How does an antibody hold a surface that is both greasy and polar? This site on an excisionase family DNA binding domain-containing protein from Bacillota has helices rich in tyrosine, whose rings invite packing and whose hydroxyls seek hydrogen bonds. Among them sits a charged arginine, and beside them runs a polar loop.

The target sequence is: MSVPYINYKQLEEFYTIKGTCELFEMSKSELKAACEKYNVQPRQNEIGVYGFVKYDICRLHNLLYYEGRNHDSDVREEDPWA

The starting antibody Fv is: VH: EVQLVESGGGLVQPGGSLRLSCAASEITISKYVMRWVRQAPGKGLEWVSDILASGTINYADSVKGRFSISRDNSKNTMYLQMSDLRAEDTAVYYCARVHIEKNYRKEVWGQGTTVTVSS VL: DIQMTQSPASLSASVGDRVTISCQASQDIIDFLNWYQHKPGRAPKLLIFDASKLQTGVPSRFSGSGSGTHFTLTISSLQPEDIATYYCLQFATPHLTFGGGTKVEIK

Structure prediction before any mutation:
């Protein structure tokens, strides 16, 4: 899974879940899996909308940008359940 | 025991070409970030190029268009093809394998190979 | 590209001294900064990643702090084996940038 380059300087302070999916060019299910892998949970803003603050966006993006395709959901070699 | 070994350095004239190799043993390079870093005599470290696990390739502006990074997973070897070499490319070139996770880093570095560009 | 400015360029201290090295980025890089130790004839060695996280196998006298544009590496009690040049590296952009380095010597 590959995410596009993002200029962190130009990010807003908060993105909805949908906005984050658009920013990372990934589906909700892919974003949810990434959040679970890196333990980054959506937060509610002041009006109750779920999304991510800038710091969490940057951290999650940087990890996805540099981490490879070999994550726990891939076959870890001889996994009979993969 | 040495896990990454650079080779292919040497003396070359300006405008010439060289291919550096970074051969891995006892570790693999597939699905990892691979990196070239160089140090010119009397200077600091300078990042040269990355090839990411995704296959994305990035170059420093000083080498873009002249250098080409590649990875041959079947030979467990990364390459740096250098063309149109200039005096400022004279340096020790290090390769590295970088493993990045949220709370974990592991870097394996080679010991370097020397490139000298001189008429 | 992001410019990384290290200071001082060199320093000399006694064994046991507290040493602080700084690195300043030309723009906000969050905490996407590593510190490396480089000894002549050796490969660079990662000391601190993500500004403040100590790498496995690195002595606890090394610590890092900072975020945004200003970062520090501290050696709480300088040892003879710490003679080296220290570099910061930013990875907030696809074009990685090292600082100019800080050479540390023993008096």
């Amino acid at each position: 899974m590959s995410v596009p380059y993002i200029n962190y300087k130009q990010l807003e302070e908060f993105y909805t879940i949908k906005g984050t999916c658009e920013l990372f060019e990934m589906s909700k299910s892919e974003l949810k899996a990434a959040c679970e892998k890196y333990n980054v949970q959506p937060r509610q803003n002041e009006i109750g909308v779920y999304g991510f603050v800038k710091y969490d966006i940057c951290r999650l993006h940087n990890l996805l940008y540099y981490e490879g395709r070999n994550h726990d959901s891939d076959v870890r070699e001889e996994d009979p359940w993969a | 025991e040495v896990q990454l070994v650079e080779s292919g350095g040497g003396l070359v004239q300006p405008g010439g070409s060289l291919r550096l190799s970074c051969a891995a043993s006892e570790i693999t390079i597939s699905k990892y970030v691979m990196r070239w870093v160089r140090q010119a005599p009397g200077k600091g470290l300078e990042w040269v190029s990355d090839i990411l696990a995704s296959g994305t390739i990035n170059y420093a502006d000083s080498v873009k268009g002249r250098f080409s990074i590649s990875r041959d997973n079947s030979k467990n070897t990364m390459y740096l093809q250098m063309s149109d070499l200039r005096a400022e490319d004279t340096a020790v070139y290090y390769c590295a394998r970088v493993h990045i996770e949220k709370n974990y880093r592991k870097e394996v570095w080679g010991q370097g190979t020397t490139v000298t560009v001189s008429s | 590209d992001i410019q990384m400015t290290q200071s001082p360029a060199s320093l000399s201290a006694s064994v046991g001294d507290r040493v602080t090295i700084s690195c300043q980025a030309s723009q906000d890089i969050i905490d996407f900064l590593n510190w490396y130790q480089h000894k002549p004839g050796r490969a660079p060695k990662l000391l601190i990643f993500d500004a403040s996280k100590l790498q496995t196998g690195v002595p606890s006298r090394f610590s890092g702090s900072g975020s945004g544009t200003h970062f520090t590496l501290t050696i709480s009690s300088l040892q003879p084996e710490d003679i080296a040049t220290y570099y910061c590296l930013q990875f907030a952009t696809p074009h990685l940038t090292f600082g100019g380095g800080t050479k540390v010597e023993i008096k």

Numbering is sequential along each chain. All structures and binding outcomes here are predictions, with no affinity measurements behind them.

## Proline and glycine

What happens with heavy-chain E to D at position 101 and K to P at position 102, plus light-chain F to G at position 91? Predicted affinity is lower than for the starting design. P102 still packs against target Y38 and L63 but lacks lysine's hydrogen bond to the Y38 backbone. G91 keeps a backbone hydrogen bond to target N62 but has no ring to lay against N62 and Y66. The antibody shifts, and new contacts with target N70 and E77 apparently do not compensate.

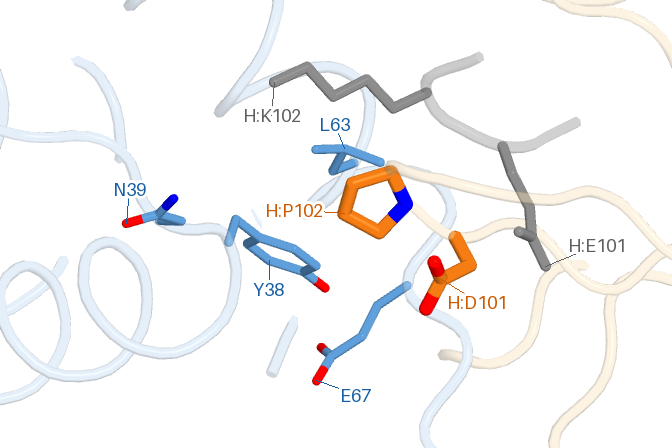
Heavy-chain K to P at position 102 and E to D at position 101 near target Y38, L63 and E67, with old side chains gray, new ones orange and target residues blue. Each close-up shows one of several predicted models, with close polar atoms joined by dashes; the text counts only contacts that most of the models share.

## Longer side chains

Is there room for heavy-chain A to I at position 53 and light-chain D to E at position 50? The calculation strongly disfavors the pair and finds no reliable binding arrangement. Originally, A53 rests against target G68, and D50 forms a salt bridge with target R59. Branched isoleucine may crowd the loop, or longer glutamate may misplace its charge.

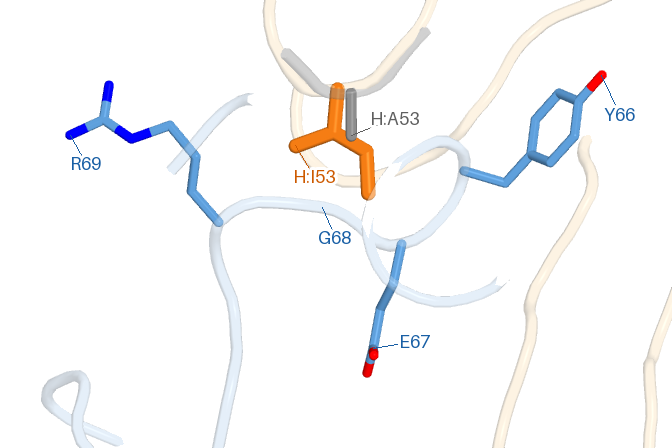
Heavy-chain A to I at position 53, overlaid on the earlier pose beside target Y66 through R69.

## Moving an aromatic ring

Suppose we combine heavy-chain D to Y at position 50 with light-chain F to T at position 91? This variant is predicted to bind far more weakly. Y50 packs against target Y66, which aspartate only grazed, but T91 retains just the backbone hydrogen bond to target N62, and the antibody shifts. Both variants lacking the F91 ring move and fare worse, suggesting that it helps seat the antibody.

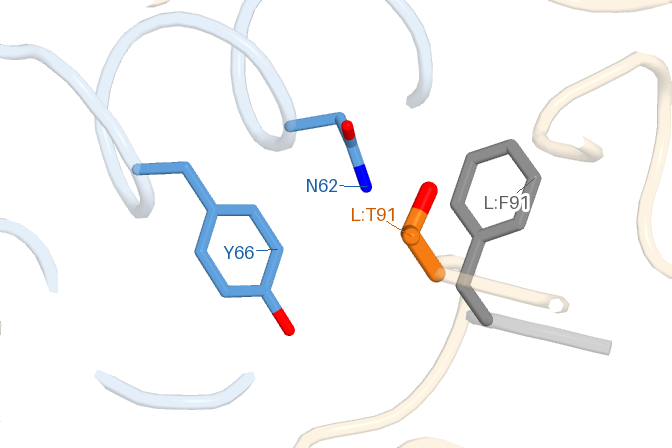
Light-chain F to T at position 91, with target N62 and Y66.

## Charges near an arginine

What about heavy-chain R to T at position 105, with light-chain D to Q at position 31 and P to Y at position 94? Together they are expected to reduce affinity. T105 removes a positive charge near target R59, but neutral Q31 gives up a salt bridge to that arginine while still hydrogen bonding to target Y55. Y94 packs on target Y5, as proline does. The lost attraction may outweigh the relieved repulsion.

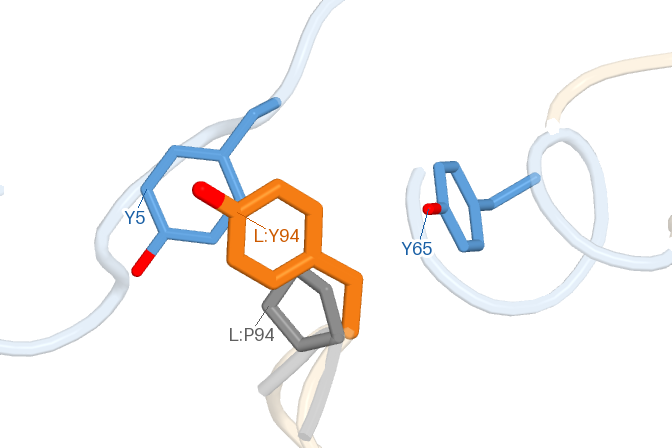
Light-chain P to Y at position 94, with target Y5 and Y65.

## Tryptophan and glutamate

How does the site respond to heavy-chain S to W at position 54 and light-chain F to E at position 32? Predicted affinity falls sharply, and the antibody cannot be placed with confidence. S54 only brushes target S2, whereas F32 lies against target Y8, C58, R59 and N62. Replacing that broad ring with a charge that prefers water is a plausible cause, though tryptophan's bulk may contribute.

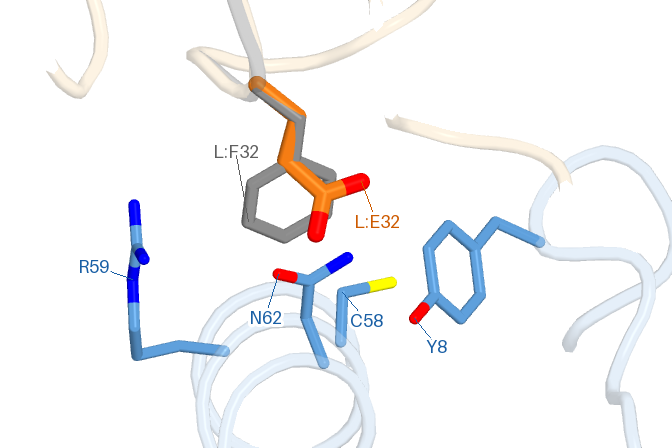
Light-chain F to E at position 32, overlaid on the earlier pose with target Y8, C58, R59 and N62.

## Two lysines

What follows from heavy-chain K to N at position 31 and K to A at position 102? The variant is predicted to bind more tightly and becomes the best design so far. N31 packs against target R69, where lysine hardly reached the loop. A102 gives up contacts with target Y38 and L63, but its backbone hydrogen bonds to target R59. Heavy-chain R97 also gains a salt bridge to target D74. Shedding positive charge may ease the approach to the target's arginines, although light-chain K53 now lies near R59.

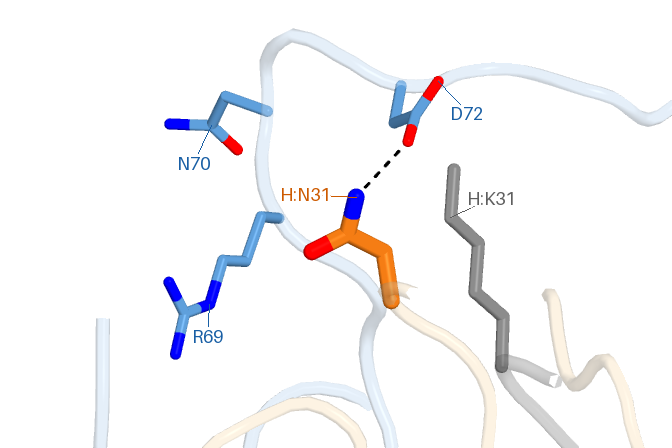
Heavy-chain K to N at position 31, with target R69, N70 and D72.

## Leucine and tryptophan

Now, what do light-chain I to L at position 30 and T to W at position 93 bring? They are predicted to destabilize the complex relative to the best design so far. L30 keeps isoleucine's packing on target Y55 and C58. W93 hydrogen bonds to target Y5 and packs on Y5 and N7, where threonine contributed little. Yet light-chain A92 loses target Y8, and heavy-chain Y32 loses its hydrogen bond to target D74. New contacts can apparently come at a price elsewhere.

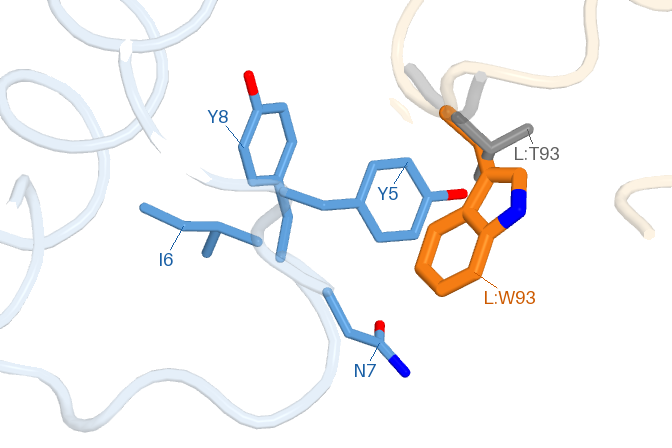
Light-chain T to W at position 93, with target Y5, N7 and Y8.

## Near the target's tail

Do heavy-chain Y to W at position 104 and K to R at position 106 matter, alongside light-chain T to A at position 93? Predicted affinity is about the same, so they are not kept. W104 loses tyrosine's packing on target V75, while R106 and A93 merely skim target E78 and Y66, respectively. Light-chain D31 regains its salt bridge to target R59 as heavy-chain R97 loses its own to target D74, perhaps an even trade.

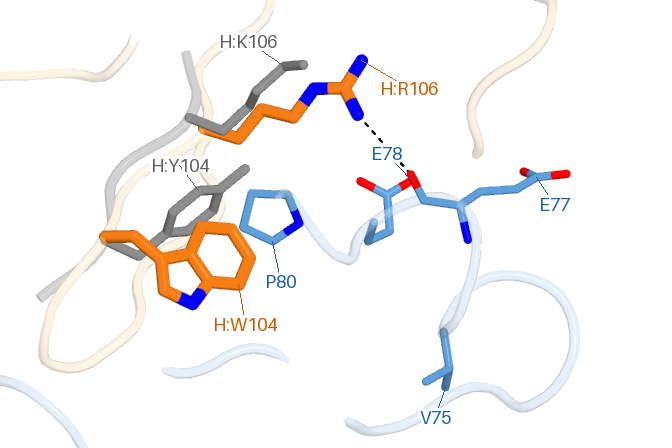
Heavy-chain K to R at position 106 and Y to W at position 104, with target V75, E77, E78 and P80.

## Small polar groups

Where do heavy-chain D to N at position 50 and L to N at position 52 lead, with light-chain P to T at position 94? Affinity is expected to drop greatly, and no trustworthy pose emerges. D50 scarcely meets the target, but L52 packs against target Y65 and Y66, and P94 against target Y5. Polar replacements probably cover these rings poorly, though the blame cannot be divided.

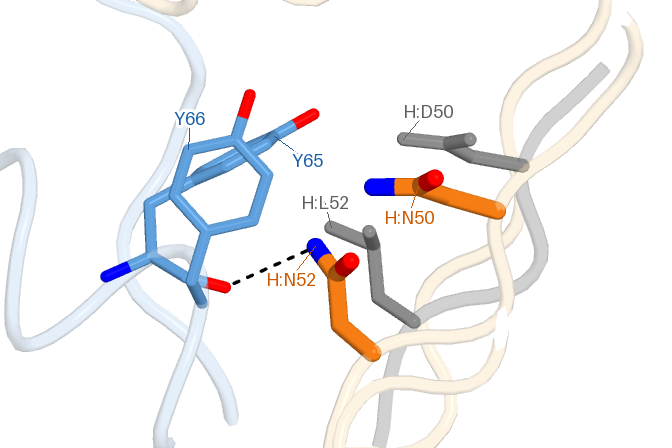
Heavy-chain L to N at position 52 and D to N at position 50, overlaid near target Y65 and Y66.

## A larger ring and an amide

What if we pair heavy-chain Y to W at position 32 with light-chain D to N at position 50? The calculation shows no clear preference, and the best design so far stands. W32 trades a hydrogen bond to target D74 for packing on target G68 and N70. N50 loses the salt bridge to target R59, and hydrogen bonds to target R59 and Y55 disappear elsewhere. Either the new packing compensates or those links matter only modestly.

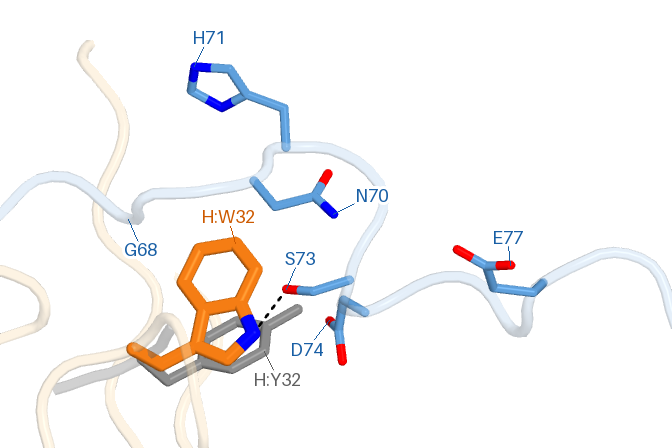
Heavy-chain Y to W at position 32, with target G68, N70 and D74.

## Beside the loop

How do heavy-chain A to L at position 53 and S to G at position 54 fare? The pair is disfavored by the calculation. L53 packs on target G68 and R69, more closely than alanine, while G54 loses serine's faint contact with target S2. Light-chain A92 also slips off target Y8. The contacts offer no clear explanation, but both variants enlarging position 53 fare worse, hinting at limited room.

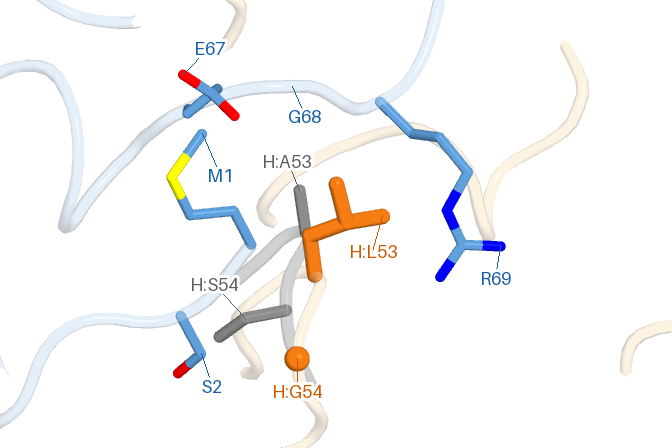
Heavy-chain A to L at position 53 and S to G at position 54, with target S2, G68 and R69.

## Two aspartates

What is the effect of light-chain D to G at position 31 and D to Q at position 50? The antibody is predicted to bind more weakly. G31 cannot make aspartate's hydrogen bond to target Y55, and Q50 exchanges the R59 salt bridge for a glancing touch on target L63. Heavy-chain hydrogen bonds to target R59 and D74 also disappear. Since neutralizing position 50 is tolerated in another variant, losing D31, or both acids together, may be the cost.

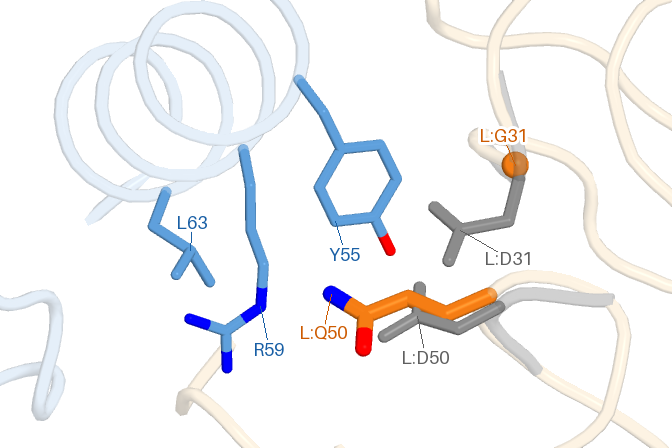
Light-chain D to Q at position 50 and D to G at position 31, with target Y55, R59 and L63.

## Around a tyrosine

What comes of heavy-chain V to P at position 33 and I to V at position 100? They are predicted to stabilize the complex, and both are carried forward. Each position packs on target Y66 before and after, and heavy-chain Y32 loses its hydrogen bond to target D74, so the contacts do not explain the gain. Proline may steady the backbone, or smaller valine may fit more comfortably.

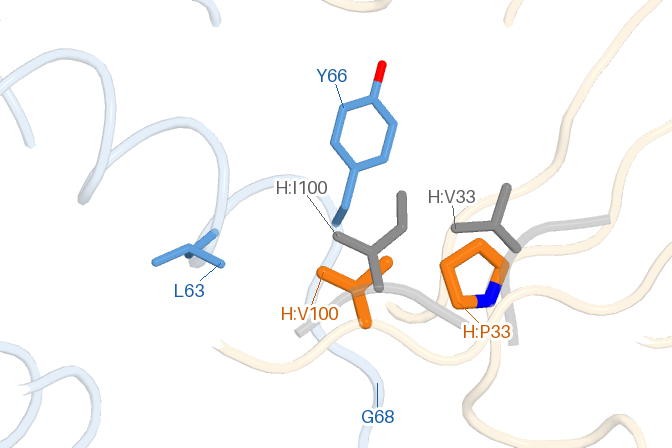
Heavy-chain I to V at position 100 and V to P at position 33, with target L63, Y66 and G68.

## A longer reach

What should we expect from heavy-chain S to Q at position 54 and A to L at position 102, plus light-chain T to R at position 56? Predicted affinity is essentially unchanged, and none is retained. Q54 keeps contact with target S2, adds R69 and hydrogen bonds to the M1 backbone. L102 gains target Y38 but loses the backbone hydrogen bond to R59. Position 56 stays out of contact. Bonds to a chain end, which is often mobile, may be worth little.

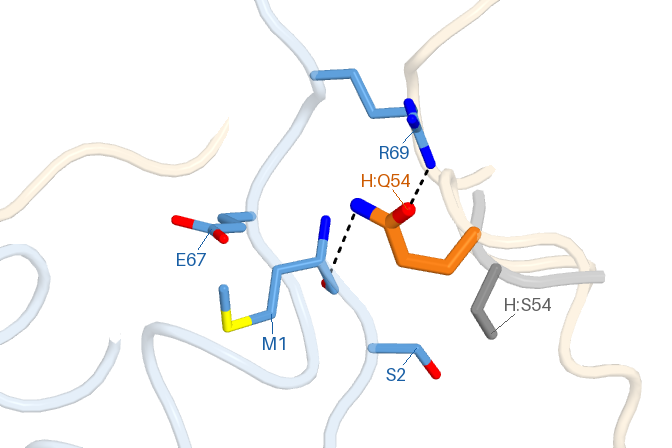
Heavy-chain S to Q at position 54, with target M1, S2 and R69.

## Hydroxyls and a glycine

And heavy-chain H to T at position 99 and N to G at position 103, with light-chain A to S at position 92? The combination is expected to enhance affinity and is kept. T99 hydrogen bonds to the target G68 backbone, where histidine only grazed N70. G103 and S92 make little contact. Heavy-chain Y32, P33 and V100 gain packing on target G68, E67 and Y38, respectively, although A102 loses its bond to target R59. The smaller heavy-chain residues may let the loops settle closer together.

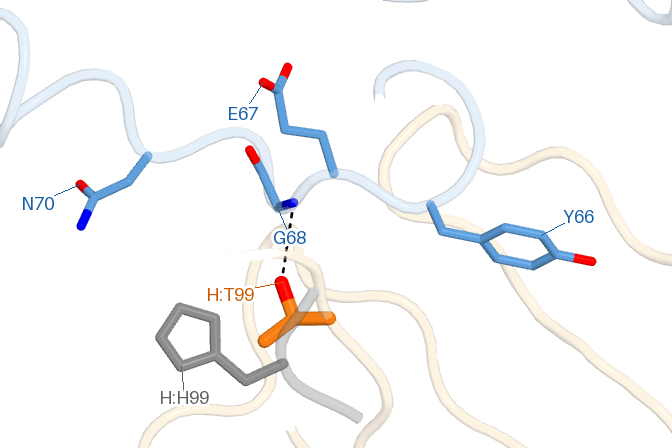
Heavy-chain H to T at position 99, with target Y66, E67, G68 and N70.

## What the target wants

This last variant is the best overall, with a confidently modelled interface and predicted affinity far above the starting design's. It carries the substitutions to heavy-chain N31, P33, T99, V100, A102 and G103, and light-chain S92.

Its sequence is: VH: EVQLVESGGGLVQPGGSLRLSCAASEITISNYPMRWVRQAPGKGLEWVSDILASGTINYADSVKGRFSISRDNSKNTMYLQMSDLRAEDTAVYYCARVTVEAGYRKEVWGQGTTVTVSS VL: DIQMTQSPASLSASVGDRVTISCQASQDIIDFLNWYQHKPGRAPKLLIFDASKLQTGVPSRFSGSGSGTHFTLTISSLQPEDIATYYCLQFSTPHLTFGGGTKVEIK

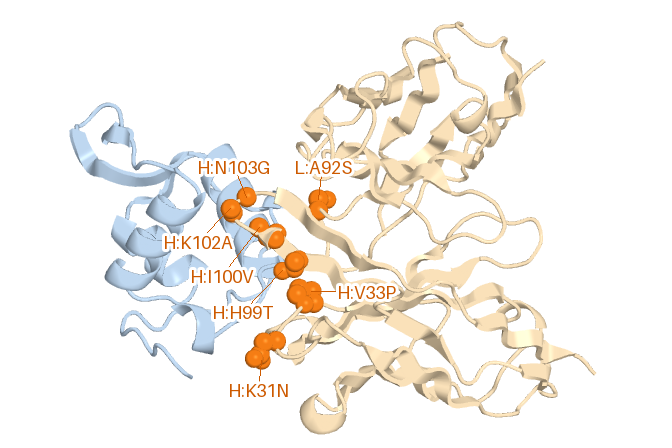
The final complex, with the target pale blue, the antibody pale orange and side chains that differ from the start as orange spheres.

The predictions favor nonpolar cover for the target's helices. Light-chain F32 and F91 supply aromatic rings on target Y8, C58, R59, N62 and Y66, flanked by light-chain I30 and P94. Heavy-chain P33, L52 and V100 surround target Y66 with compact aliphatic groups.

They also favor well-placed hydrogen bonds: light-chain D31 to target Y55, heavy-chain N58 to target Y65, and heavy-chain N31, T99 and V100 to the target backbone at R69, G68 and Y66. Small residues appear to suit heavy-chain positions 53 and 103.

The calculation disfavors variants that remove either phenylalanine, make heavy-chain L52 polar, enlarge heavy-chain A53 or strip both light-chain aspartates near target R59. Because substitutions always come in groups here, each preference for a single position remains an inference.